# Designing an antibody Fv against a TfoX N-terminal domain protein

The target is a TfoX N-terminal domain-containing protein from unclassified Armatimonadota.

Target sequence: MPNDKAQIEAWMAQMNAHTPVRTRAMFGGHGFYAGDIFFALADDNHLYFKVDDSNRADFESHGMEPFVPWPGAAPMGYYPLPTAILNDPEELGVWMDAAIAVAEANKKPARPRKKKA

Starting Fv, numbered sequentially along each chain: VH: EVQLVESGGGVVQPGRSLRLSCAASGFTSSYYFDHWVRQAPGKGLEWVAVIISSTGDKYYADSVKGRFTISRDNSKSTLYLQMNNLRAEDTAVYYCARGDFTSNEFDFQSLGQLDYWGQGTLVTVSS VL: QSVLTQPPSVSAAPGQKVTISCSGSSSNIGGGYVSWYQQLPGTAPKLLIYDNNQRPSGIPDRFSGSKSGTSATLGITGLQTGDEADYYCGTSDDSLNAVVFGGGTKLTVL

Computed backbone of the complex, before any changes:
């Protein structure tokens, strides 16, 4: 389902209170960026943050499971943001900074080109 | 050895229907967007439709909305384009194309990049 | 009338350099990554440049891409007769919720 516009606006307001965030919508989903760092996405009216080994335990301690784009697909490196964190501006900022750092680190190694058949 | 192979093109009269198929093989994609793109004789590329692997959601160019339907059969790794009420303006080579991502390469700014293309199938709508 | 604007044709001699421009707007090139496609005569398009300036495996480094604001540029150095083709820029457009292409540029190597 496409994301609800009012929900996106509310999340944008909450995140921008901590650091400048922009969004891009395509084909019913939304990406969220700090500068050019893609650190979060919204799909089917759920908000997900970028995760690797450095911050995974935080999400798992709240019972979160990774985003799986369809049944049987490999999990992506995104987890749902817990409602308790979303509703705590100080904690939201901490979790945003962690997700931005994860996303920034992953951007550097580069996959300089797509593999051909 | 990834491959996309279109079939089902041919000559049809205006107002008739035609179904195109695109068989995908060799892909190890985690996340992908399947598209149809067409090219009228002597003209440029025109995007037609997309289906999103994760949600099955479908989006269409205005020129084909209400007449064309994109779909997939995951068990056969096959993409379809059902074309109804065909017009002379629909005459083109039809390509299937895939925007292909691994689980760690996705970015919303990359949507619309067509990594792999088939060789095309010709549809001629003529009286 | 393509959403993205490209010159209809460019030409240069073998060994020379050309650039091909692609002009758009904030809803397309300004917000999304640009790709370039090469279409040799009688063949399907193939990906030449992705993510503004990245080359797929097998594309020589004499092909380059760049983006600034709402414009993108394909550069080709060391022109060869085998480079004669049509070249298309493409990206997503978040206002149209669609994939958009330029009108194509025919490269002639003389």
């Amino acid at each position: 389902m496409p994301n609800d516009k009012a929900q996106i606006e509310a999340w944008m307001a909450q995140m921008n209170a901590h650091t400048p965030v922009r969004t891009r919508a395509m084909f019913g989903g939304h990406g969220f960026y700090a500068g050019d760092i893609f650190f979060a996405l919204a799909d089917d009216n759920h908000l997900y943050f970028k995760v690797d080994d450095s911050n995974r335990a935080d999400f798992e301690s709240h019972g979160m499971e990774p985003f799986v784009p369809w049944p049987g697909a490999a999990p992506m490196g995104y987890y749902p943001l817990p409602t308790a964190i979303l509703n705590d501006p100080e904690e939201l900022g901490v979790w945003m900074d962690a997700a931005i750092a994860v996303a920034e680190a992953n951007k550097k190694p580069a996959r300089p080109r797509k593999k051909k058949a | 050895e990834v491959q996309l192979v279109e079939s089902g093109g041919g000559v049809v009269q205006p107002g008739r229907s035609l179904r195109l198929s695109c068989a995908a093989s060799g892909f190890t994609s985690s996340y992908y967007f399947d598209h149809w793109v067409r090219q009228a004789p002597g003209k440029g590329l025109e995007w037609v439709a997309v289906i999103i692997s994760s949600t099955g959601d479908k989006y269409y160019a205005d020129s084909v909305k209400g007449r064309f339907t994109i779909s997939r059969d995951n068990s056969k790794s096959t993409l379809y384009l059902q074309m109804n009420n065909l017009r002379a303006e629909d005459t083109a080579v039809y390509y299937c194309a895939r925007g292909d991502f691994t689980s760690n390469e996705f970015d919303f700014q990359s949507l619309g990049q067509l990594d792999y293309w088939g060789q095309g199938t010709l549809v001629t709508v003529s009286s | 009338q393509s959403v993205l604007t490209q010159p209809p044709s460019v030409s240069a001699a073998p060994g020379q350099k050309v650039t091909i421009s692609c002009s758009g707007s904030s809803s397309n090139i300004g917000g999304g990554y640009v790709s370039w496609y090469q279409q040799l005569p009688g063949t399907a398009p193939k990906l030449l440049i992705y993510d503004n300036n990245q080359r797929p495996s097998g594309i020589p480094d004499r092909f380059s891409g760049s983006k600034s604001g709402t414009s993108a540029t394909l550069g080709i150095t060391g022109l060869q007769t085998g480079d004669e083709a049509d070249y298309y820029c493409g990206t997503s457009d978040d206002s149209l919720n669609a994939v958009v292409f330029g009108g194509g540029t025919k490269l002639t190597v003389l």

Every structure here is modeled, so read each binding effect as a prediction rather than a measurement.

## The heavy-chain CDR3 loop

Is the heavy-chain Gln109→Arg mutant predicted to bind at least as well as the starting design?

Result: Yes, it surpasses it and becomes the template, the design that new changes build on. Glutamine rests against target Tyr33 and hydrogen-bonds to it through its own backbone. Arginine keeps the packing and reaches target Asp36, forming a salt bridge and a hydrogen bond to that residue's backbone. These links probably outweigh the like charge of nearby target Arg22.

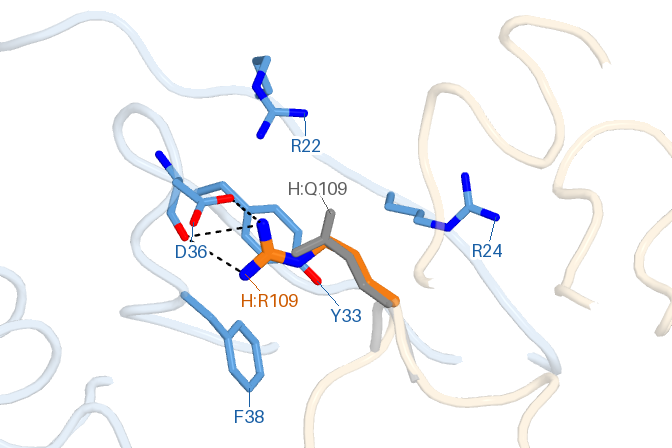
Heavy-chain Gln109→Arg near target Arg22, Tyr33 and Asp36, with the old side chain gray, the new one orange and target residues blue. The close-ups each come from a single predicted structure, whose polar contacts are dashed; the text follows the consensus of the predictions, so the two can differ.

Is heavy-chain Asn104→Asp predicted to enhance affinity, reduce it or be neutral?

Result: Neutral, so the template stays. Asparagine only grazes target Lys50 and Lys108. An acid might seem to suit lysine neighbors, but aspartate merely brushes Lys50 and forms no salt bridge.

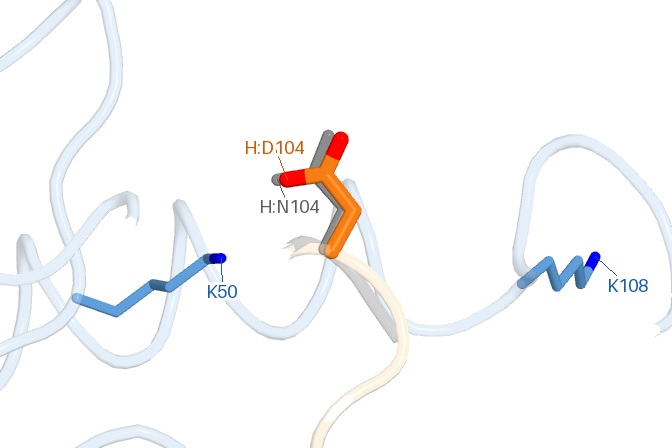
Heavy-chain Asn104→Asp with target Lys50 and Lys108.

For modeled binding, is heavy-chain Gly99→Leu an upgrade or a downgrade?

Result: An upgrade, and it joins the template. Neither residue makes lasting contact with the target, so direct contacts don't explain the gain. The binder shifts, and the backbone of light-chain Ser27 gains a hydrogen bond to target Arg24. Replacing a flexible glycine at the loop's base may help indirectly.

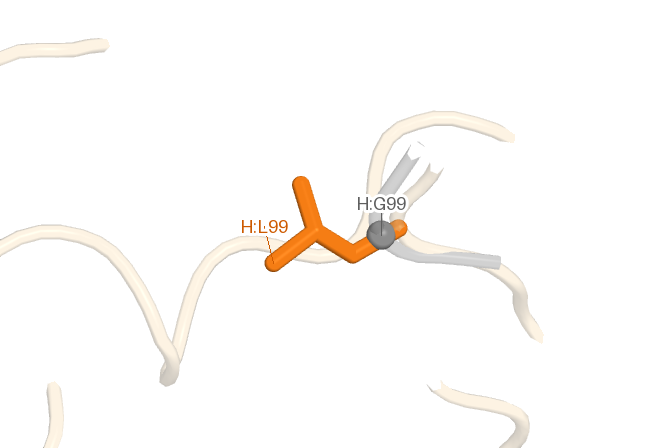
Heavy-chain Gly99→Leu, with no target residue near enough to draw.

Do heavy-chain Asp107→Trp and Arg109→Leu together compromise predicted recognition?

Result: Yes, severely, and both are dropped. Aspartate's hydrogen bond to target Tyr33 disappears, as do arginine's links to target Asp36. The binder moves, with tryptophan lying against target Leu41 and Met76 and leucine against target Phe38. Hydrophobic packing seems a poor substitute for the polar bonds, though this mutant cannot divide the blame between its changes.

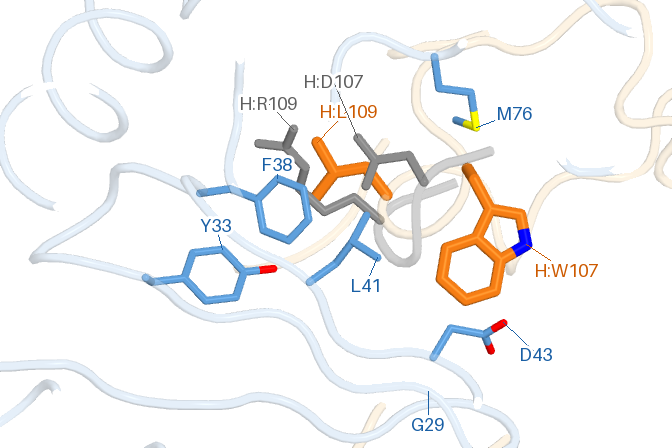
Heavy-chain Asp107→Trp and Arg109→Leu near target Tyr33, Phe38, Leu41 and Met76, with the old binder overlaid on the new pose.

With heavy-chain Leu99 in place, does heavy-chain Asn104→Asp at least equal the template's predicted binding?

Result: Yes, but it only matches it and is not kept. Asparagine now skims target Arg113, while aspartate skims target Lys50. The added charge again finds no firm partner.

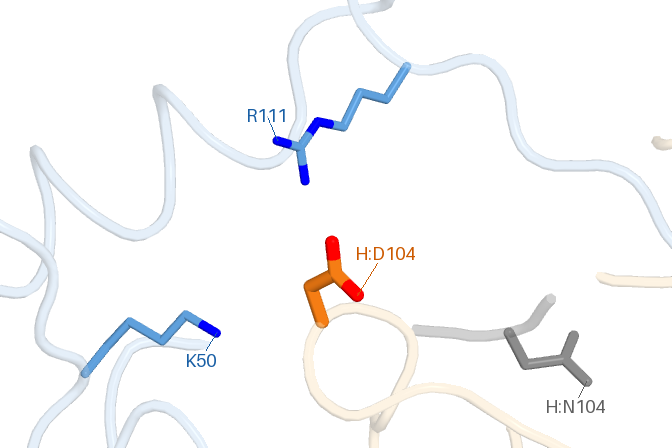
Heavy-chain Asn104→Asp near target Lys50 and Arg111, with the old binder superimposed on the new pose.

How does heavy-chain Arg109→Pro classify in predicted affinity?

Result: Strongly affinity-reducing, so arginine stays. Proline sits against target Tyr33 and Phe38 but cannot reproduce the bonds to target Asp36. Heavy-chain Asp107 also loses its hold on Tyr33 and Phe38, suggesting that the rigid ring disturbs the surrounding loop.

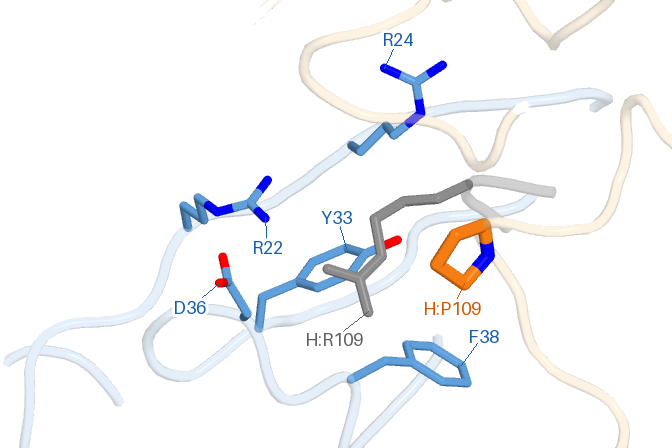
Heavy-chain Arg109→Pro near target Tyr33, Asp36 and Phe38.

## Light-chain loops and heavy-chain CDR2

Is light-chain Val99→Ile, in CDR3, a step up or down for predicted binding?

Result: Neither; it is a sideways move and is left out. Both side chains sit at the fringe of target Phe27, and the extra carbon adds no real packing.

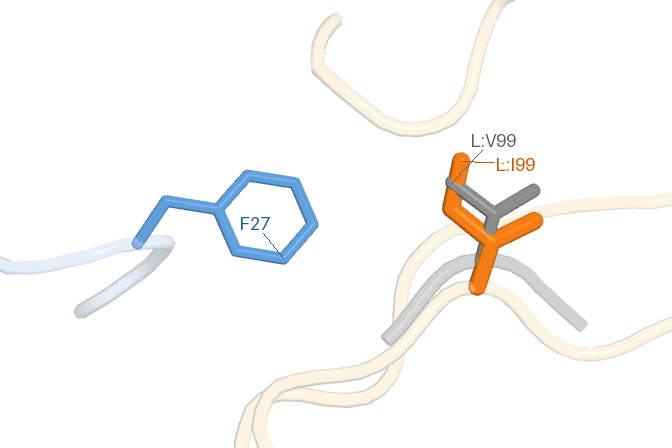
Light-chain Val99→Ile beside target Phe27.

Does heavy-chain Ser54→Gln, in CDR2, harm modeled recognition?

Result: No, recognition is about the same, and serine stays. Serine touches target Pro69 and Trp70, whereas the longer glutamine keeps only Trp70. The proline contact appears dispensable here.

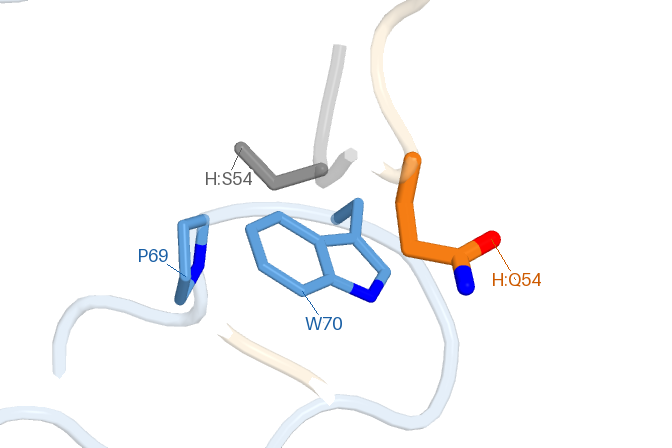
Heavy-chain Ser54→Gln with target Pro69 and Trp70.

Can light-chain Arg55→Ile, in CDR2, meet the template's predicted binding?

Result: Yes, it draws level, without replacing the template. Arginine has no stable target contact, and isoleucine just brushes target Arg113. The position is probably too peripheral for its charge to matter much.

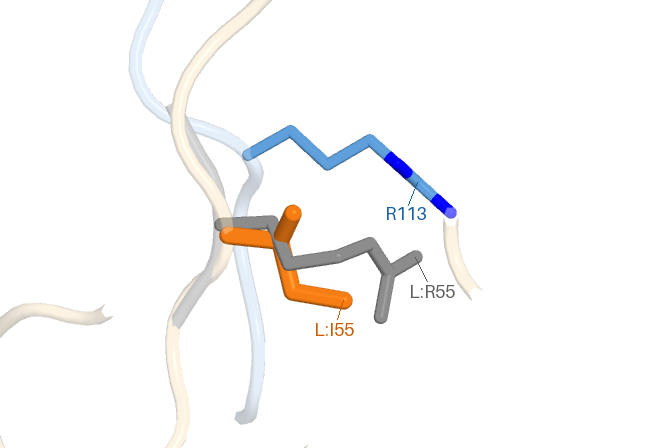
Light-chain Arg55→Ile near target Arg113.

## The hydrophobic patch and the basic tail

Taken together, are heavy-chain Ile52→Pro and Phe106→Ile predicted to raise affinity, lower it or leave it alone?

Result: They raise it, and both enter the template. In CDR2, position 52 hardly reaches target Phe27 before or after. In CDR3, phenylalanine contacts target Phe38 and Met76, and isoleucine adds target Leu41 and Tyr78. Heavy-chain Ser30 also gains hydrogen bonds to target Trp70 and Ala74. The compact, branched side chain may fit this hydrophobic patch better, but neither change is tested alone, so the credit belongs to the pair.

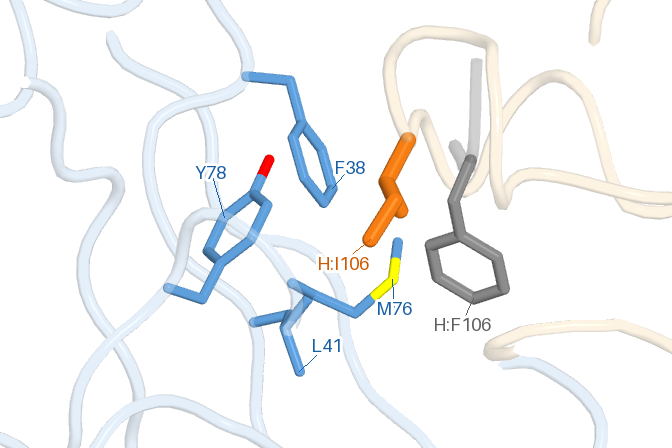
Heavy-chain Phe106→Ile among target Phe38, Leu41, Met76 and Tyr78.

Is the light-chain framework change Tyr50→Asp a predicted upgrade or downgrade?

Result: Neither, and tyrosine stays. It lies against Pro112 and Arg113 in the target's basic tail and hydrogen-bonds to the Arg113 backbone. Aspartate trades all this for a salt bridge with Arg113, while heavy-chain Asp115 loses its own bridge to that arginine. The gain and losses seem to cancel.

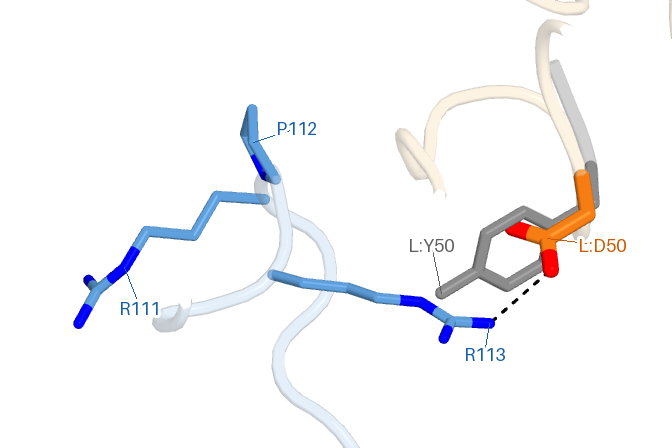
Light-chain Tyr50→Asp with target Arg111, Pro112 and Arg113.

## The surface around target Tyr33

On the updated template, does heavy-chain Arg109→Pro compromise predicted recognition?

Result: Yes, badly, and it is rejected again. The bonds to target Asp36 vanish and the binder shifts, although proline still touches target Tyr33 and Phe38. Arginine's backbone hydrogen bond to Tyr33 goes too, which fits proline's lack of an amide hydrogen.

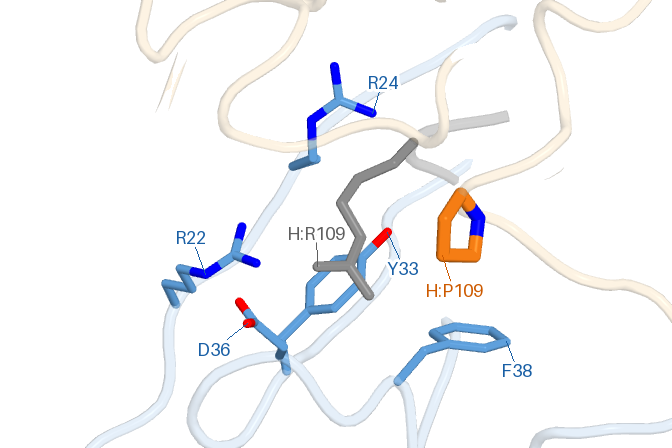
Heavy-chain Arg109→Pro with target Arg22, Tyr33, Asp36 and Phe38.

Does the heavy-chain Asp107→Thr mutant keep up with the template in modeled binding?

Result: No, it falls far short and is discarded. Threonine retains the contact with target Phe38 but loses the hydrogen bond to target Tyr33. Its hydroxyl probably lacks the reach or geometry of the carboxylate, so polarity alone seems insufficient.

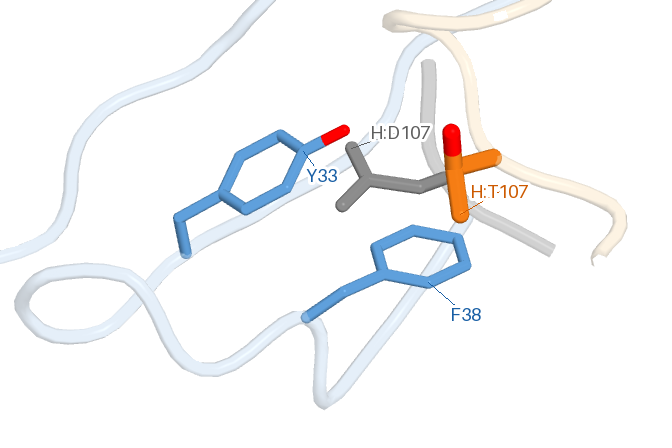
Heavy-chain Asp107→Thr beside target Tyr33 and Phe38.

Is heavy-chain Asp107→Phe expected to enhance affinity, reduce it or be neutral?

Result: It reduces it sharply, so aspartate stays. The ring meets target Phe38 and Lys108 but makes no hydrogen bond to target Tyr33. Tryptophan, threonine and phenylalanine all lose that bond, making it the likeliest common cause.

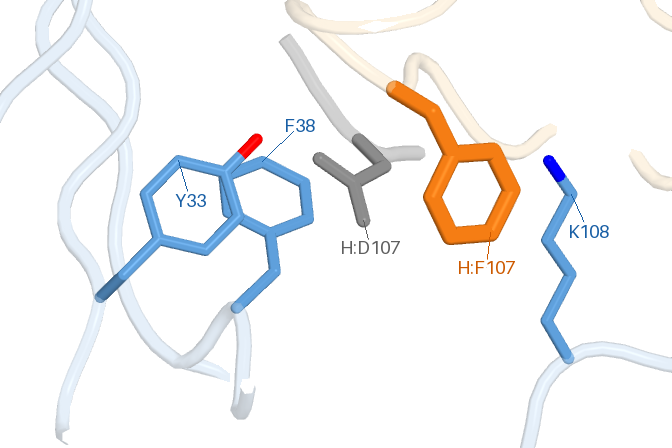
Heavy-chain Asp107→Phe with target Tyr33, Phe38 and Lys108.

## The loop bearing target Phe27

Does light-chain Asn97→Asp, in CDR3, move predicted binding up or down?

Result: Sideways, and the template is unchanged. Both residues lean on target Phe27 and hydrogen-bond to its backbone. Their similar shapes apparently serve equally well, whatever the charge.

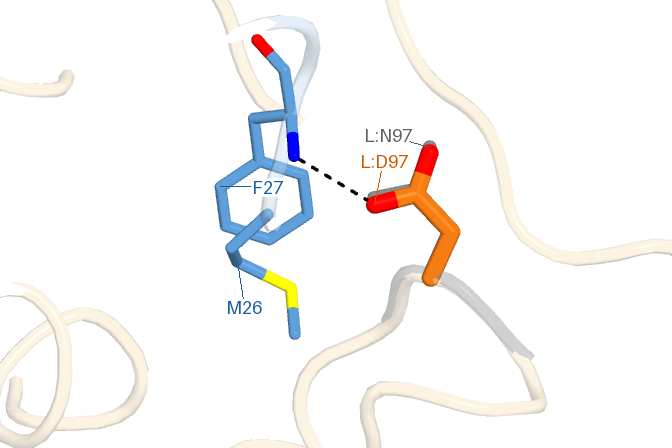
Light-chain Asn97→Asp beside target Met26 and Phe27.

## What this target wants

The best design carries heavy-chain Ile52→Pro, Gly99→Leu, Phe106→Ile and Gln109→Arg. It is predicted to bind far better than the start, with a confidently modeled interface.

Final sequence: VH: EVQLVESGGGVVQPGRSLRLSCAASGFTSSYYFDHWVRQAPGKGLEWVAVIPSSTGDKYYADSVKGRFTISRDNSKSTLYLQMNNLRAEDTAVYYCARLDFTSNEIDFRSLGQLDYWGQGTLVTVSS VL: QSVLTQPPSVSAAPGQKVTISCSGSSSNIGGGYVSWYQQLPGTAPKLLIYDNNQRPSGIPDRFSGSKSGTSATLGITGLQTGDEADYYCGTSDDSLNAVVFGGGTKLTVL

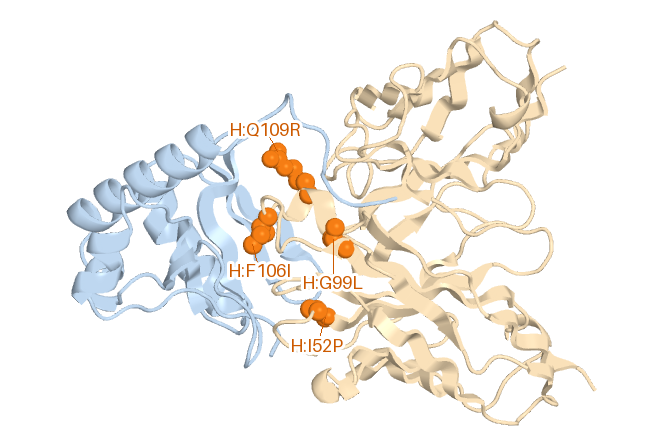
The final complex, with the target pale blue, the binder pale orange and side chains that differ from the start as orange spheres.

The predictions favor a heavy-chain CDR3 with specific polar anchors: Asp107 hydrogen-bonding to target Tyr33, and a long, positive Arg109 reaching target Asp36. They also favor leucine at heavy-chain 99, and the pairing of heavy-chain Pro52 with Ile106, whose branched side chain nestles among target Phe38, Leu41, Met76 and Tyr78.

Other modeled contacts are worth preserving, though untested. Heavy-chain Phe33, Trp47, Val50, Tyr59 and Leu111 surround target Phe27, heavy-chain Phe108 covers target Gly29 to Gly31, and light-chain Ser92 and Asp94 hold target Arg24.

The predictions argue against proline at heavy-chain 109, and against threonine or an aromatic ring at heavy-chain 107. They show little reward for adding acids at heavy-chain 104 or light-chain 50 and 97, or for adjusting side chains that only skim the target.